The target was a bacterial addiction module antidote protein of the HigA family, the antitoxin half of a toxin–antitoxin pair. Its binding site was a largely helical surface, with nonpolar side chains bordered by acidic and polar ones.

Target sequence: MIHEPLHPGEIIKELCINATGLTVTQVAKKLGVDRTTFSRLINGHAGISPEMAVRLSIALETPAAMWMNLQRDFDLYKAEKRRKKLRVEKITQAAA

The binder was an antibody Fv, numbered sequentially along each chain.

Starting sequences: VH: QVQLQQSGAEVKKPGESLKISCEASGYNFGRYWLGWVRQMPGKGLEWMGIILPRVMFQRYSPPFQGQVTITADRSITTAYLEWSSLKASDTAMYYCARDLNGISALFFDPWGQGTLVTVSS VL: DIQMTQSPDSLAVSLGERATINCESSQTLFLPSSGKNRLAWYQQKPGQPPKLLISWASTRASGVPDRFSGSGSGTSFTLTISSLQAEDVAVYYCQQAFGYRITFGQGTRLEIK

In silico complex, binder last:
């Protein structure tokens, strides 16, 4: 059974808020972004941009690629759920 | 059924390297925190560090930062604890343990059976 | 560093009686974002790995008998065994998990009187 990937925002909230006890406002300030920008991210209303991935990598001392991989896997999972509704044919060589 | 199977007991000398393992089964290995805990003879529990294997995110307890390395290999669902140069004070029981709910708690369930490491001249 | 101090260090209780173990933290463990206290209790029997008993201060782990209960908030927490049984002989640890600096209490040894 394929498990739904964790929402990137859930991981960010756990690492930045729940584990630390810091407020949304305090974390947003540390990341150098508006409170609203960070709030939308942790509540799943926005994805992790490459710039945000770099900000998180600095703040949490992690590779920036880690954050992009999380976002990629989440986005791909959502797209794959629509597989049966996609109208796509195999790209084959022309008959000789 | 979730299981954490640790490698067997080790008898080593000071200055030697060592890598002990924790093989996970029965769950999505990459999506759960996995931690290492030391218990020195007759003493309590000391948290050493954690890893989230999916993304190789690591955090170490300050006394262990730079003293050990925590790694994971997702292809064989195995986590490792490694010393480059053992000391007699590293003699202890070492446990691996999984986070209860994945990434939400840092409360540990289940635990591995433990690996006894003895370092003596 | 959040220090976790248990009391007593050891405890002897008669079969069928109530056992009470206390845990104090140097800082509050209450997490406003969740409304819960980030504290756990573990049981370690001789020669065995630790076993999770209570999570989030008061939530009993799967398979743990209902004679075990956790209570408390902020900096003061209690593990209670309502009717002690022979298999409850063990060392008990509390644990906090703030800031990726997980710490355990020093342990409380429980014996049958």
């Amino acid at each position: 059974m394929i498990h739904e990937p964790l929402h990137p925002g859930e991981i960010i909230k756990e690492l930045c808020i729940n584990a630390t006890g810091l407020t949304v406002t305090q974390v947003a300030k540390k990341l150098g972004v508006d409170r609203t920008t960070f709030s939308r991210l942790i509540n799943g209303h926005a994805g992790i941009s490459p710039e945000m991935a770099v900000r998180l990598s600095i703040a949490l001392e992690t590779p920036a690629a880690m954050w992009m991989n999380l976002q990629r896997d989440f986005d791909l999972y959502k797209a794959e759920k629509r597989r049966k509704k996609l109208r796509v044919e195999k790209i084959t060589q022309a008959a000789a | 059924q979730v299981q954490l199977q640790q490698s067997g007991a080790e008898v080593k000398k000071p200055g030697e390297s060592l890598k002990i393992s924790c093989e996970a089964s029965g769950y999505n290995f990459g999506r759960y925190w996995l931690g290492w805990v030391r218990q020195m003879p007759g003493k309590g529990l000391e948290w050493m560090g954690i890893i989230l294997p999916r993304v190789m995110f690591q955090r170490y307890s300050p006394p262990f930062q730079g003293q050990v390395t925590i790694t994971a290999d997702r292809s064989i669902t195995t986590a490792y604890l490694e010393w480059s140069s053992l000391k007699a004070s590293d003699t202890a029981m070492y446990y691996c343990a999984r986070d209860l709910n994945g990434i939400s708690a840092l409360f540990f369930d289940p635990w591995g059976q433990g690996t006894l490491v003895t370092v003596s001249s | 560093d959040i220090q976790m101090t248990q009391s007593p260090d050891s405890l002897a209780v008669s079969l069928g009686e109530r056992a009470t173990i206390n845990c104090e933290s140097s800082q509050t463990l209450f997490l406003p974002s969740s409304g819960k206290n980030r504290l756990a209790w573990y049981q370690q029997k001789p020669g065995q790995p630790p076993k999770l008993l209570i999570s989030w201060a008061s939530t009993r782990a799967s398979g743990v008998p209902d004679r075990f209960s956790g209570s408390g908030s902020g900096t003061s927490f209690t593990l209670t065994i309502s009717s002690l049984q022979a298999e409850d002989v063990a060392v008990y640890y509390c644990q906090q998990a703030f800031g990726y600096r997980i710490t355990f209490g020093q342990g409380t040894r429980l014996e049958i009187k």

Nothing here was made or measured: every structure and outcome is a computed prediction.

In the starting design, which served as the first lead, heavy-chain W33, F57 and light-chain Y100 gathered around target L15. Heavy-chain I103 rested against target L6, E10 and I11.

The first design combined heavy-chain R31L with light-chain R38Y. R31 had packed against target P5 and L6 and hydrogen-bonded to the E4 backbone. R38 had formed a salt bridge with target E14 and a hydrogen bond to the N18 backbone. With this variant adopted, the binder was predicted to bind more loosely. No reliable pose emerged. Losing both arginines' polar contacts may have mattered, but their effects could not be separated.

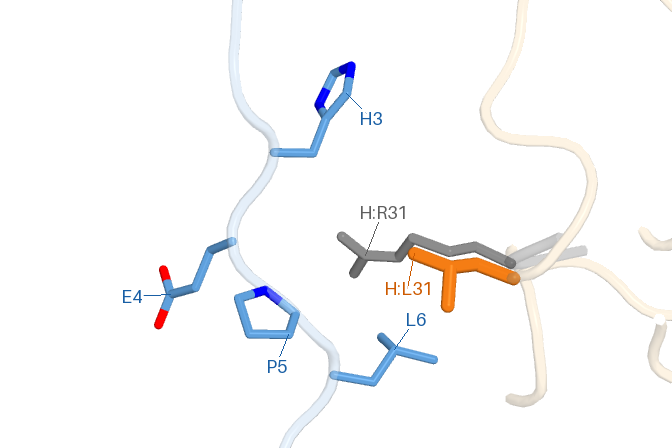
Heavy-chain R31L, overlaid on the earlier pose, is shown with the old side chain gray, the new one orange and target H3, E4, P5 and L6 blue. Only one of the repeated predictions is pictured each time, with dashes for its possible hydrogen bonds; a bond that most other predictions lack is treated as absent in the text.

Next came heavy-chain F57L and light-chain F98A. F57 had packed against target L15 and T62, while F98 only grazed target N18 through G21. The model indicated impaired binding. It could not place the variant with confidence. Both replacements removed aromatic rings, perhaps leaving too little nonpolar surface.

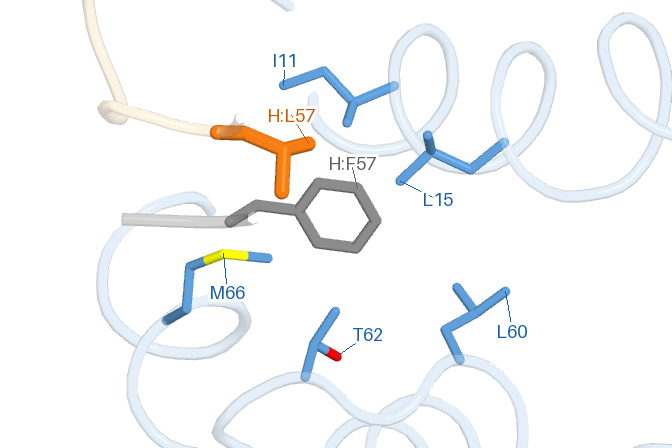
Heavy-chain F57L is shown with target I11, L15, L60, T62 and M66.

Heavy-chain R31L, again replacing the arginine beside target E4, P5 and L6, was then paired with heavy-chain M56W. M56 had made no lasting contact. One would expect this variant to bind far more tightly, and it became the current lead. W56 packed against target P63 and M66, whereas L31 merely brushed L6 and I11. Heavy-chain R54 gained a hydrogen bond to the target N69 backbone, and light-chain R38 lost its salt bridge. The broad indole plausibly covered unused nonpolar surface, although neither replacement was tried alone.

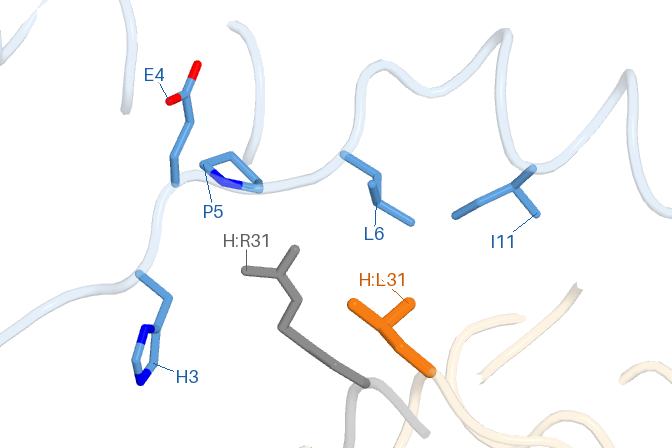
Heavy-chain R31L is shown with target H3, E4, P5, L6 and I11.

The next design carried heavy-chain L52P and L106K. L52 had lightly touched target I11 and L15, and L106 had no steady contact. Applied to the current lead, the pair was predicted to strongly disfavor binding. No dependable pose was found. Proline restricts the backbone and may have distorted CDR-H2, but lysine's role remained unknown.

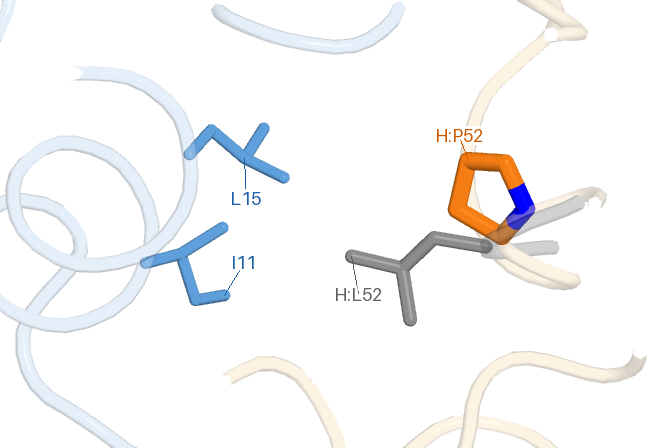
Heavy-chain L52P is overlaid on the earlier pose beside target I11 and L15.

Heavy-chain L52Y, at that same position near target I11 and L15, was combined with light-chain R38G. R38 now only skimmed target N18. With these replacements, modelled binding became much looser. The pose was uncertain, and such faint original contacts did not explain the loss.

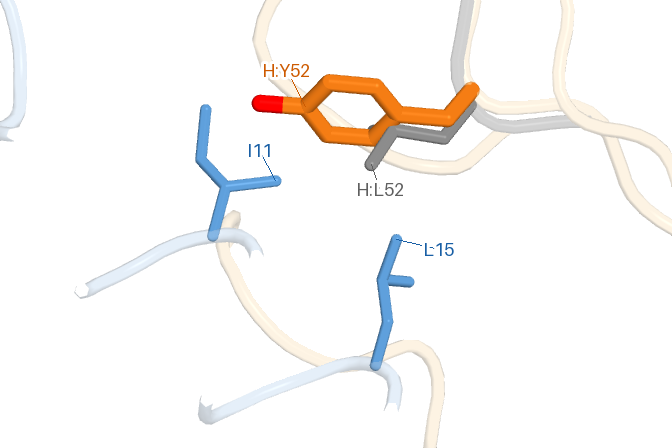
Heavy-chain L52Y is overlaid on the earlier pose beside target I11 and L15.

Heavy-chain V55W and I103H followed. V55 had rested on target W67, and I103 on target I11 and E14. The model reported greatly impaired binding. It offered no trustworthy pose. Tryptophan may have crowded its site, or the more polar histidine may have suited target I11 poorly.

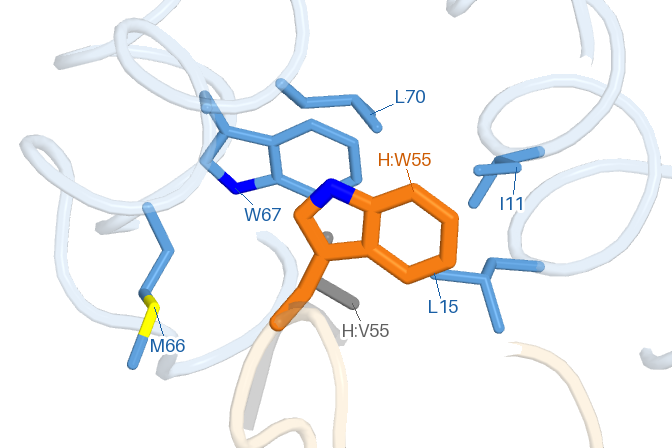
Heavy-chain V55W is overlaid on the earlier pose beside target I11, L15, M66, W67 and L70.

Heavy-chain I103E changed the same neighbor of target I11 and E14, together with light-chain S33G, which replaced a serine hydrogen-bonded to target N18. One would expect much weaker binding than for the current lead. The pose shifted, leaving E103 grazing target N18 and G33 grazing G21 and T23. Heavy-chain R54 lost its contacts with target N69, L70 and D73, and new contacts elsewhere apparently did not compensate. A carboxylate was probably unwelcome between nonpolar I11 and acidic E14, though the serine's loss may have contributed.

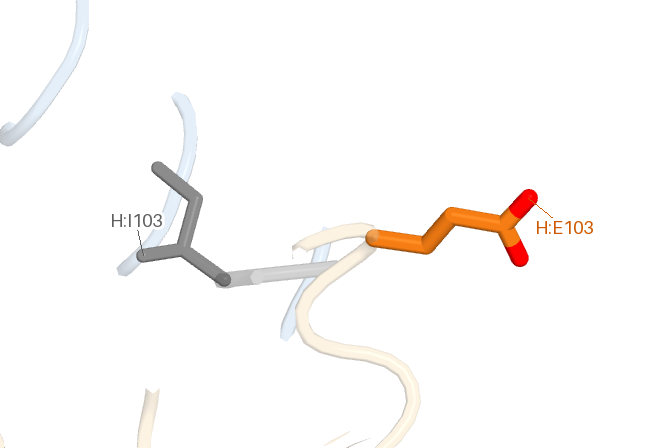
Heavy-chain I103E is shown with the earlier binder overlaid on the variant's pose and no target residue in range.

Heavy-chain R54I was then paired with light-chain S33N. R54 had packed against target L70, hydrogen-bonded to the N69 backbone and formed a salt bridge with D73. S33 had hydrogen-bonded to target N18. The pair was predicted to favor binding and was carried forward. I54 retained only the L70 contact, N33 brushed target I17 and N18, and light-chain L31 no longer packed on N18. The contacts alone did not explain the gain, although exposed polar interactions often yield little because water competes for them.

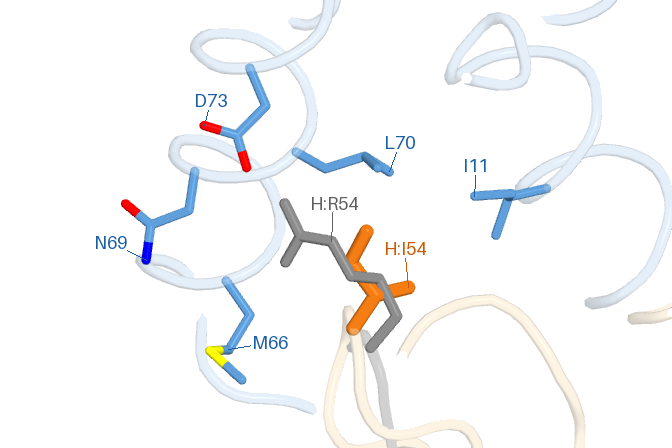
Heavy-chain R54I is shown with target I11, M66, N69, L70 and D73.

Light-chain Y100T replaced a ring lying against target L15 and A19. With it, the binder was predicted to hold the target far more loosely. T100 made only glancing contact with A19. This single replacement suggested that the position needed tyrosine's reach and broad face.

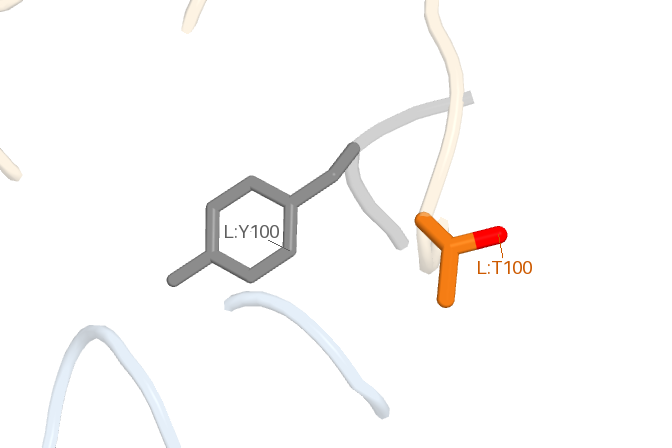
Light-chain Y100T is shown with the earlier binder overlaid on the variant's pose and no target residue in range.

Heavy-chain L52S was combined with light-chain Y100D. L52 had just reached target I11, while Y100 covered target L15 and A19. The model returned severely impaired binding. No pose was convincing. Aspartate presumably covered this nonpolar patch poorly, and L52, changed in several designs that lost ground, may have supported its own loop.

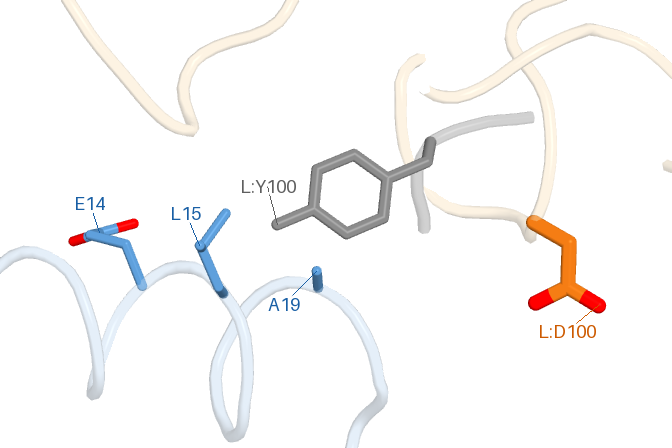
Light-chain Y100D is overlaid on the earlier pose beside target E14, L15 and A19.

Light-chain Y100D, again removing the ring from target L15 and A19, was next paired with heavy-chain I54V. I54 had packed against target L70. One would expect this variant to bind far more weakly. Its placement was unresolved. Since valine only shortened isoleucine by a carbon, losing the tyrosine seemed the likelier cause.

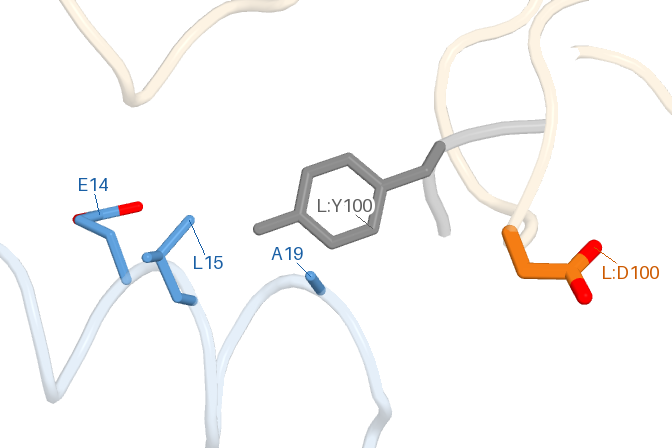
Light-chain Y100D is overlaid on the earlier pose near target E14, L15 and A19.

Heavy-chain V55E replaced the valine resting on target W67. Applied to the current lead, it was computed to strongly disfavor binding. In a shifted pose, E55 packed against target M66, N69 and L70, hydrogen-bonded to N69 and formed a salt bridge with R72, but also approached the like-charged D73. Heavy-chain W56 left target P63 and M66, and heavy-chain F57 traded L60 for M66. The new polar contacts apparently could not repay the disrupted packing.

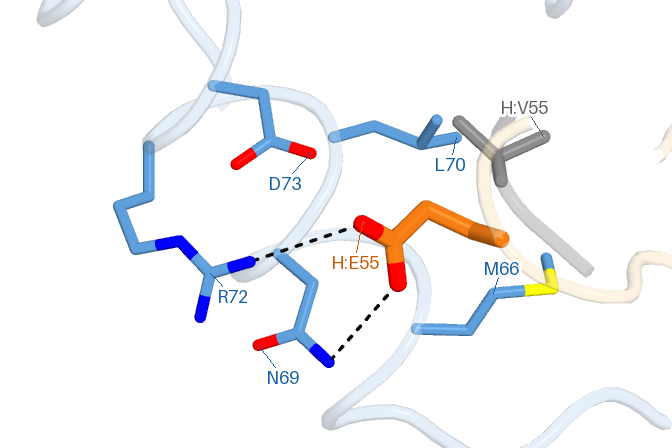
Heavy-chain V55E is shown with target M66, N69, L70, R72 and D73, with the earlier binder overlaid on the variant's pose.

Heavy-chain L106R changed a CDR-H3 residue with no steady target contact. With it, the binder was predicted to bind more tightly, and this design became the current lead. R106 formed a salt bridge with target E14, although light-chain Y100 stopped packing on L15. The long, positive side chain probably helped by supplying a partner that E14 had lacked since light-chain R38 disengaged.

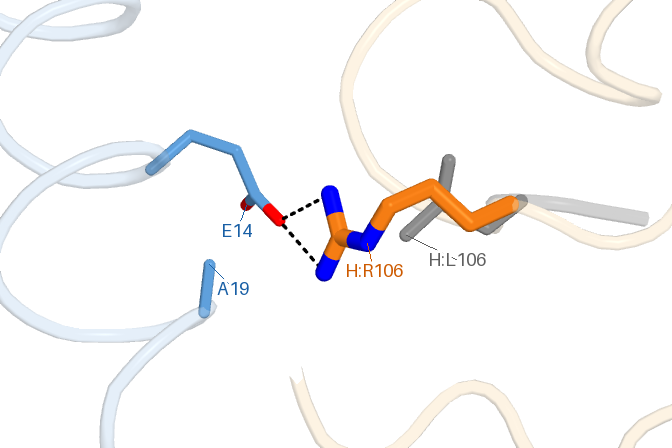
Heavy-chain L106R is shown with target E14 and A19.

Heavy-chain V55M and W56L came next. V55 had packed against target W67 and L70, and W56 against target P63 and M66. The model indicated sharply impaired binding. M55 kept only W67 and L56 made no steady contact, although light-chain Y100 regained target L15. Leucine, like the original methionine at position 56, seemed unable to cover the surface that tryptophan reached, but V55M may have shared responsibility.

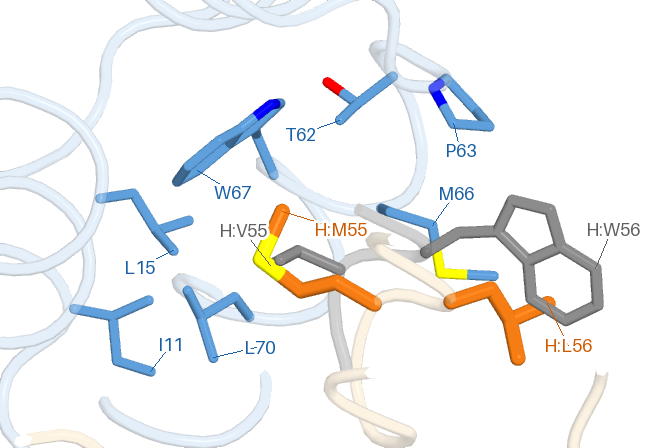
Heavy-chain V55M and W56L are shown with target I11, L15, T62, P63, M66, W67 and L70.

Heavy-chain R59E reversed the charge of a residue hydrogen-bonded to the target L60 backbone. One would expect much weaker binding than for the current lead. The binder adopted a different pose, with E59 making no lasting contact. Arginine can donate a hydrogen bond to a backbone carbonyl and glutamate cannot, so an anchor was probably lost.

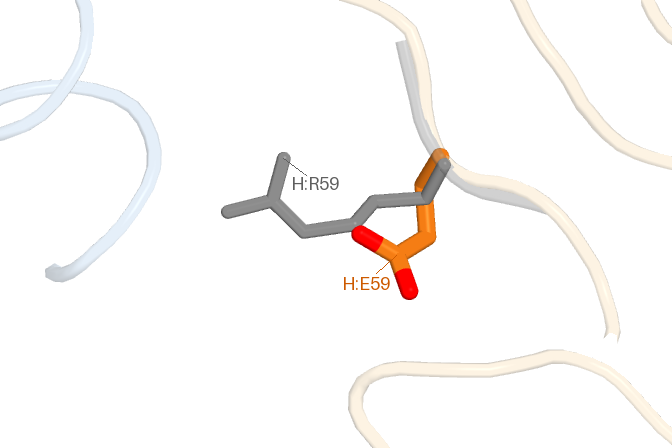
Heavy-chain R59E is shown with the earlier binder overlaid on the variant's pose and no target residue in range.

Heavy-chain L52M was combined with light-chain Y100E. L52 had grazed target I11 and L15, and Y100 now lay against target A19 and T20. The pair was predicted to strongly disfavor binding. The binder sat differently, with M52 against target M66 and E100 disengaged. This again suggested that an acidic side chain could not stand in for the ring, although L52M was not assessed separately.

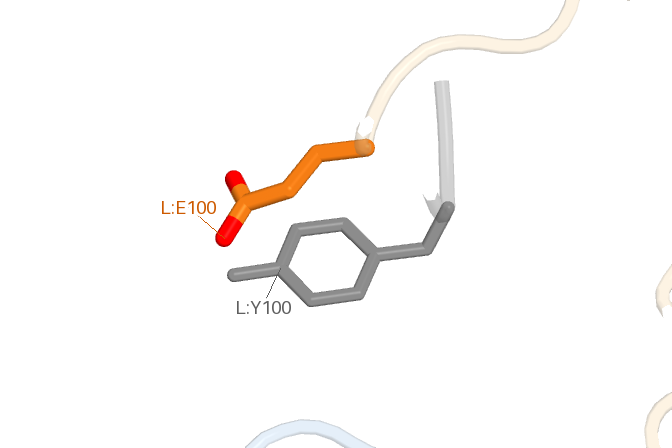
Light-chain Y100E is shown with the earlier binder overlaid on the variant's pose and no target residue in range.

Light-chain L31I and F98I changed two peripheral residues. Both had brushed target N18, and F98 also A19. With them, the binder was predicted to bind about as before, and the current lead was retained. Neither isoleucine made steady contact, while light-chain Y100 exchanged target T20 for packing and a backbone hydrogen bond at L15. The original light touches probably contributed little.

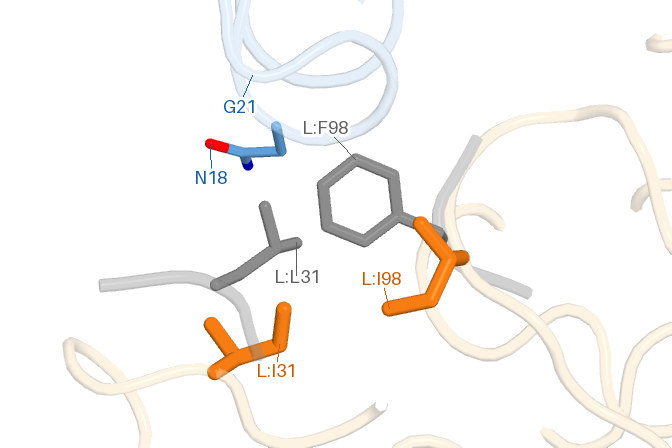
Light-chain F98I and L31I are shown with target N18 and G21.

The best design overall carried heavy-chain R31L, R54I, M56W and L106R with light-chain S33N. It was predicted to bind far better than the starting design, through a confidently modelled interface.

Final sequences: VH: QVQLQQSGAEVKKPGESLKISCEASGYNFGLYWLGWVRQMPGKGLEWMGIILPIVWFQRYSPPFQGQVTITADRSITTAYLEWSSLKASDTAMYYCARDLNGISARFFDPWGQGTLVTVSS VL: DIQMTQSPDSLAVSLGERATINCESSQTLFLPNSGKNRLAWYQQKPGQPPKLLISWASTRASGVPDRFSGSGSGTSFTLTISSLQAEDVAVYYCQQAFGYRITFGQGTRLEIK

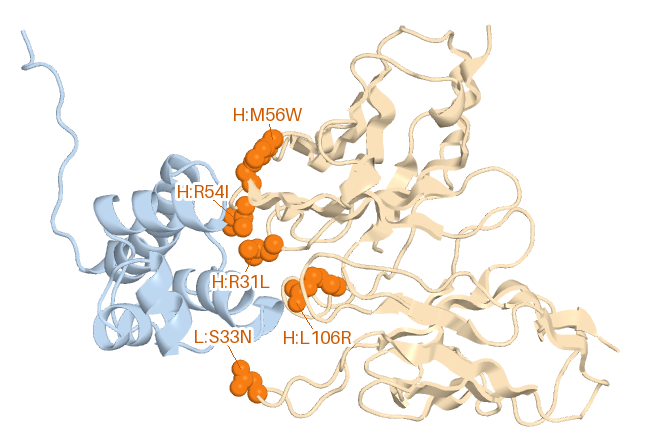
The final complex is shown with the target pale blue, the binder pale orange and side chains that differ from the start as orange spheres.

For this target, the predictions favored broad nonpolar coverage supported by well-placed arginines. Heavy-chain W33 and F57 covered target L15, with F57 extending to L60 and T62. The favored heavy chain placed a large aromatic at position 56 over target P63 and M66, and branched aliphatic residues at 54 and 55 against L70 and W67, and at 103 against L6, I11 and E14. Arginine suited heavy-chain 59, facing the target L60 backbone, and 106, facing E14. Light-chain 100 favored its tyrosine over target A19 and T20.

The predictions argued against acidic residues at heavy-chain 55 and 59 and against shrinking light-chain Y100. Less directly, since the evidence came from paired replacements, they discouraged acids at heavy-chain 103 or light-chain 100 and changes to heavy-chain L52. A new salt bridge appeared worthwhile when it left the nonpolar core largely in place.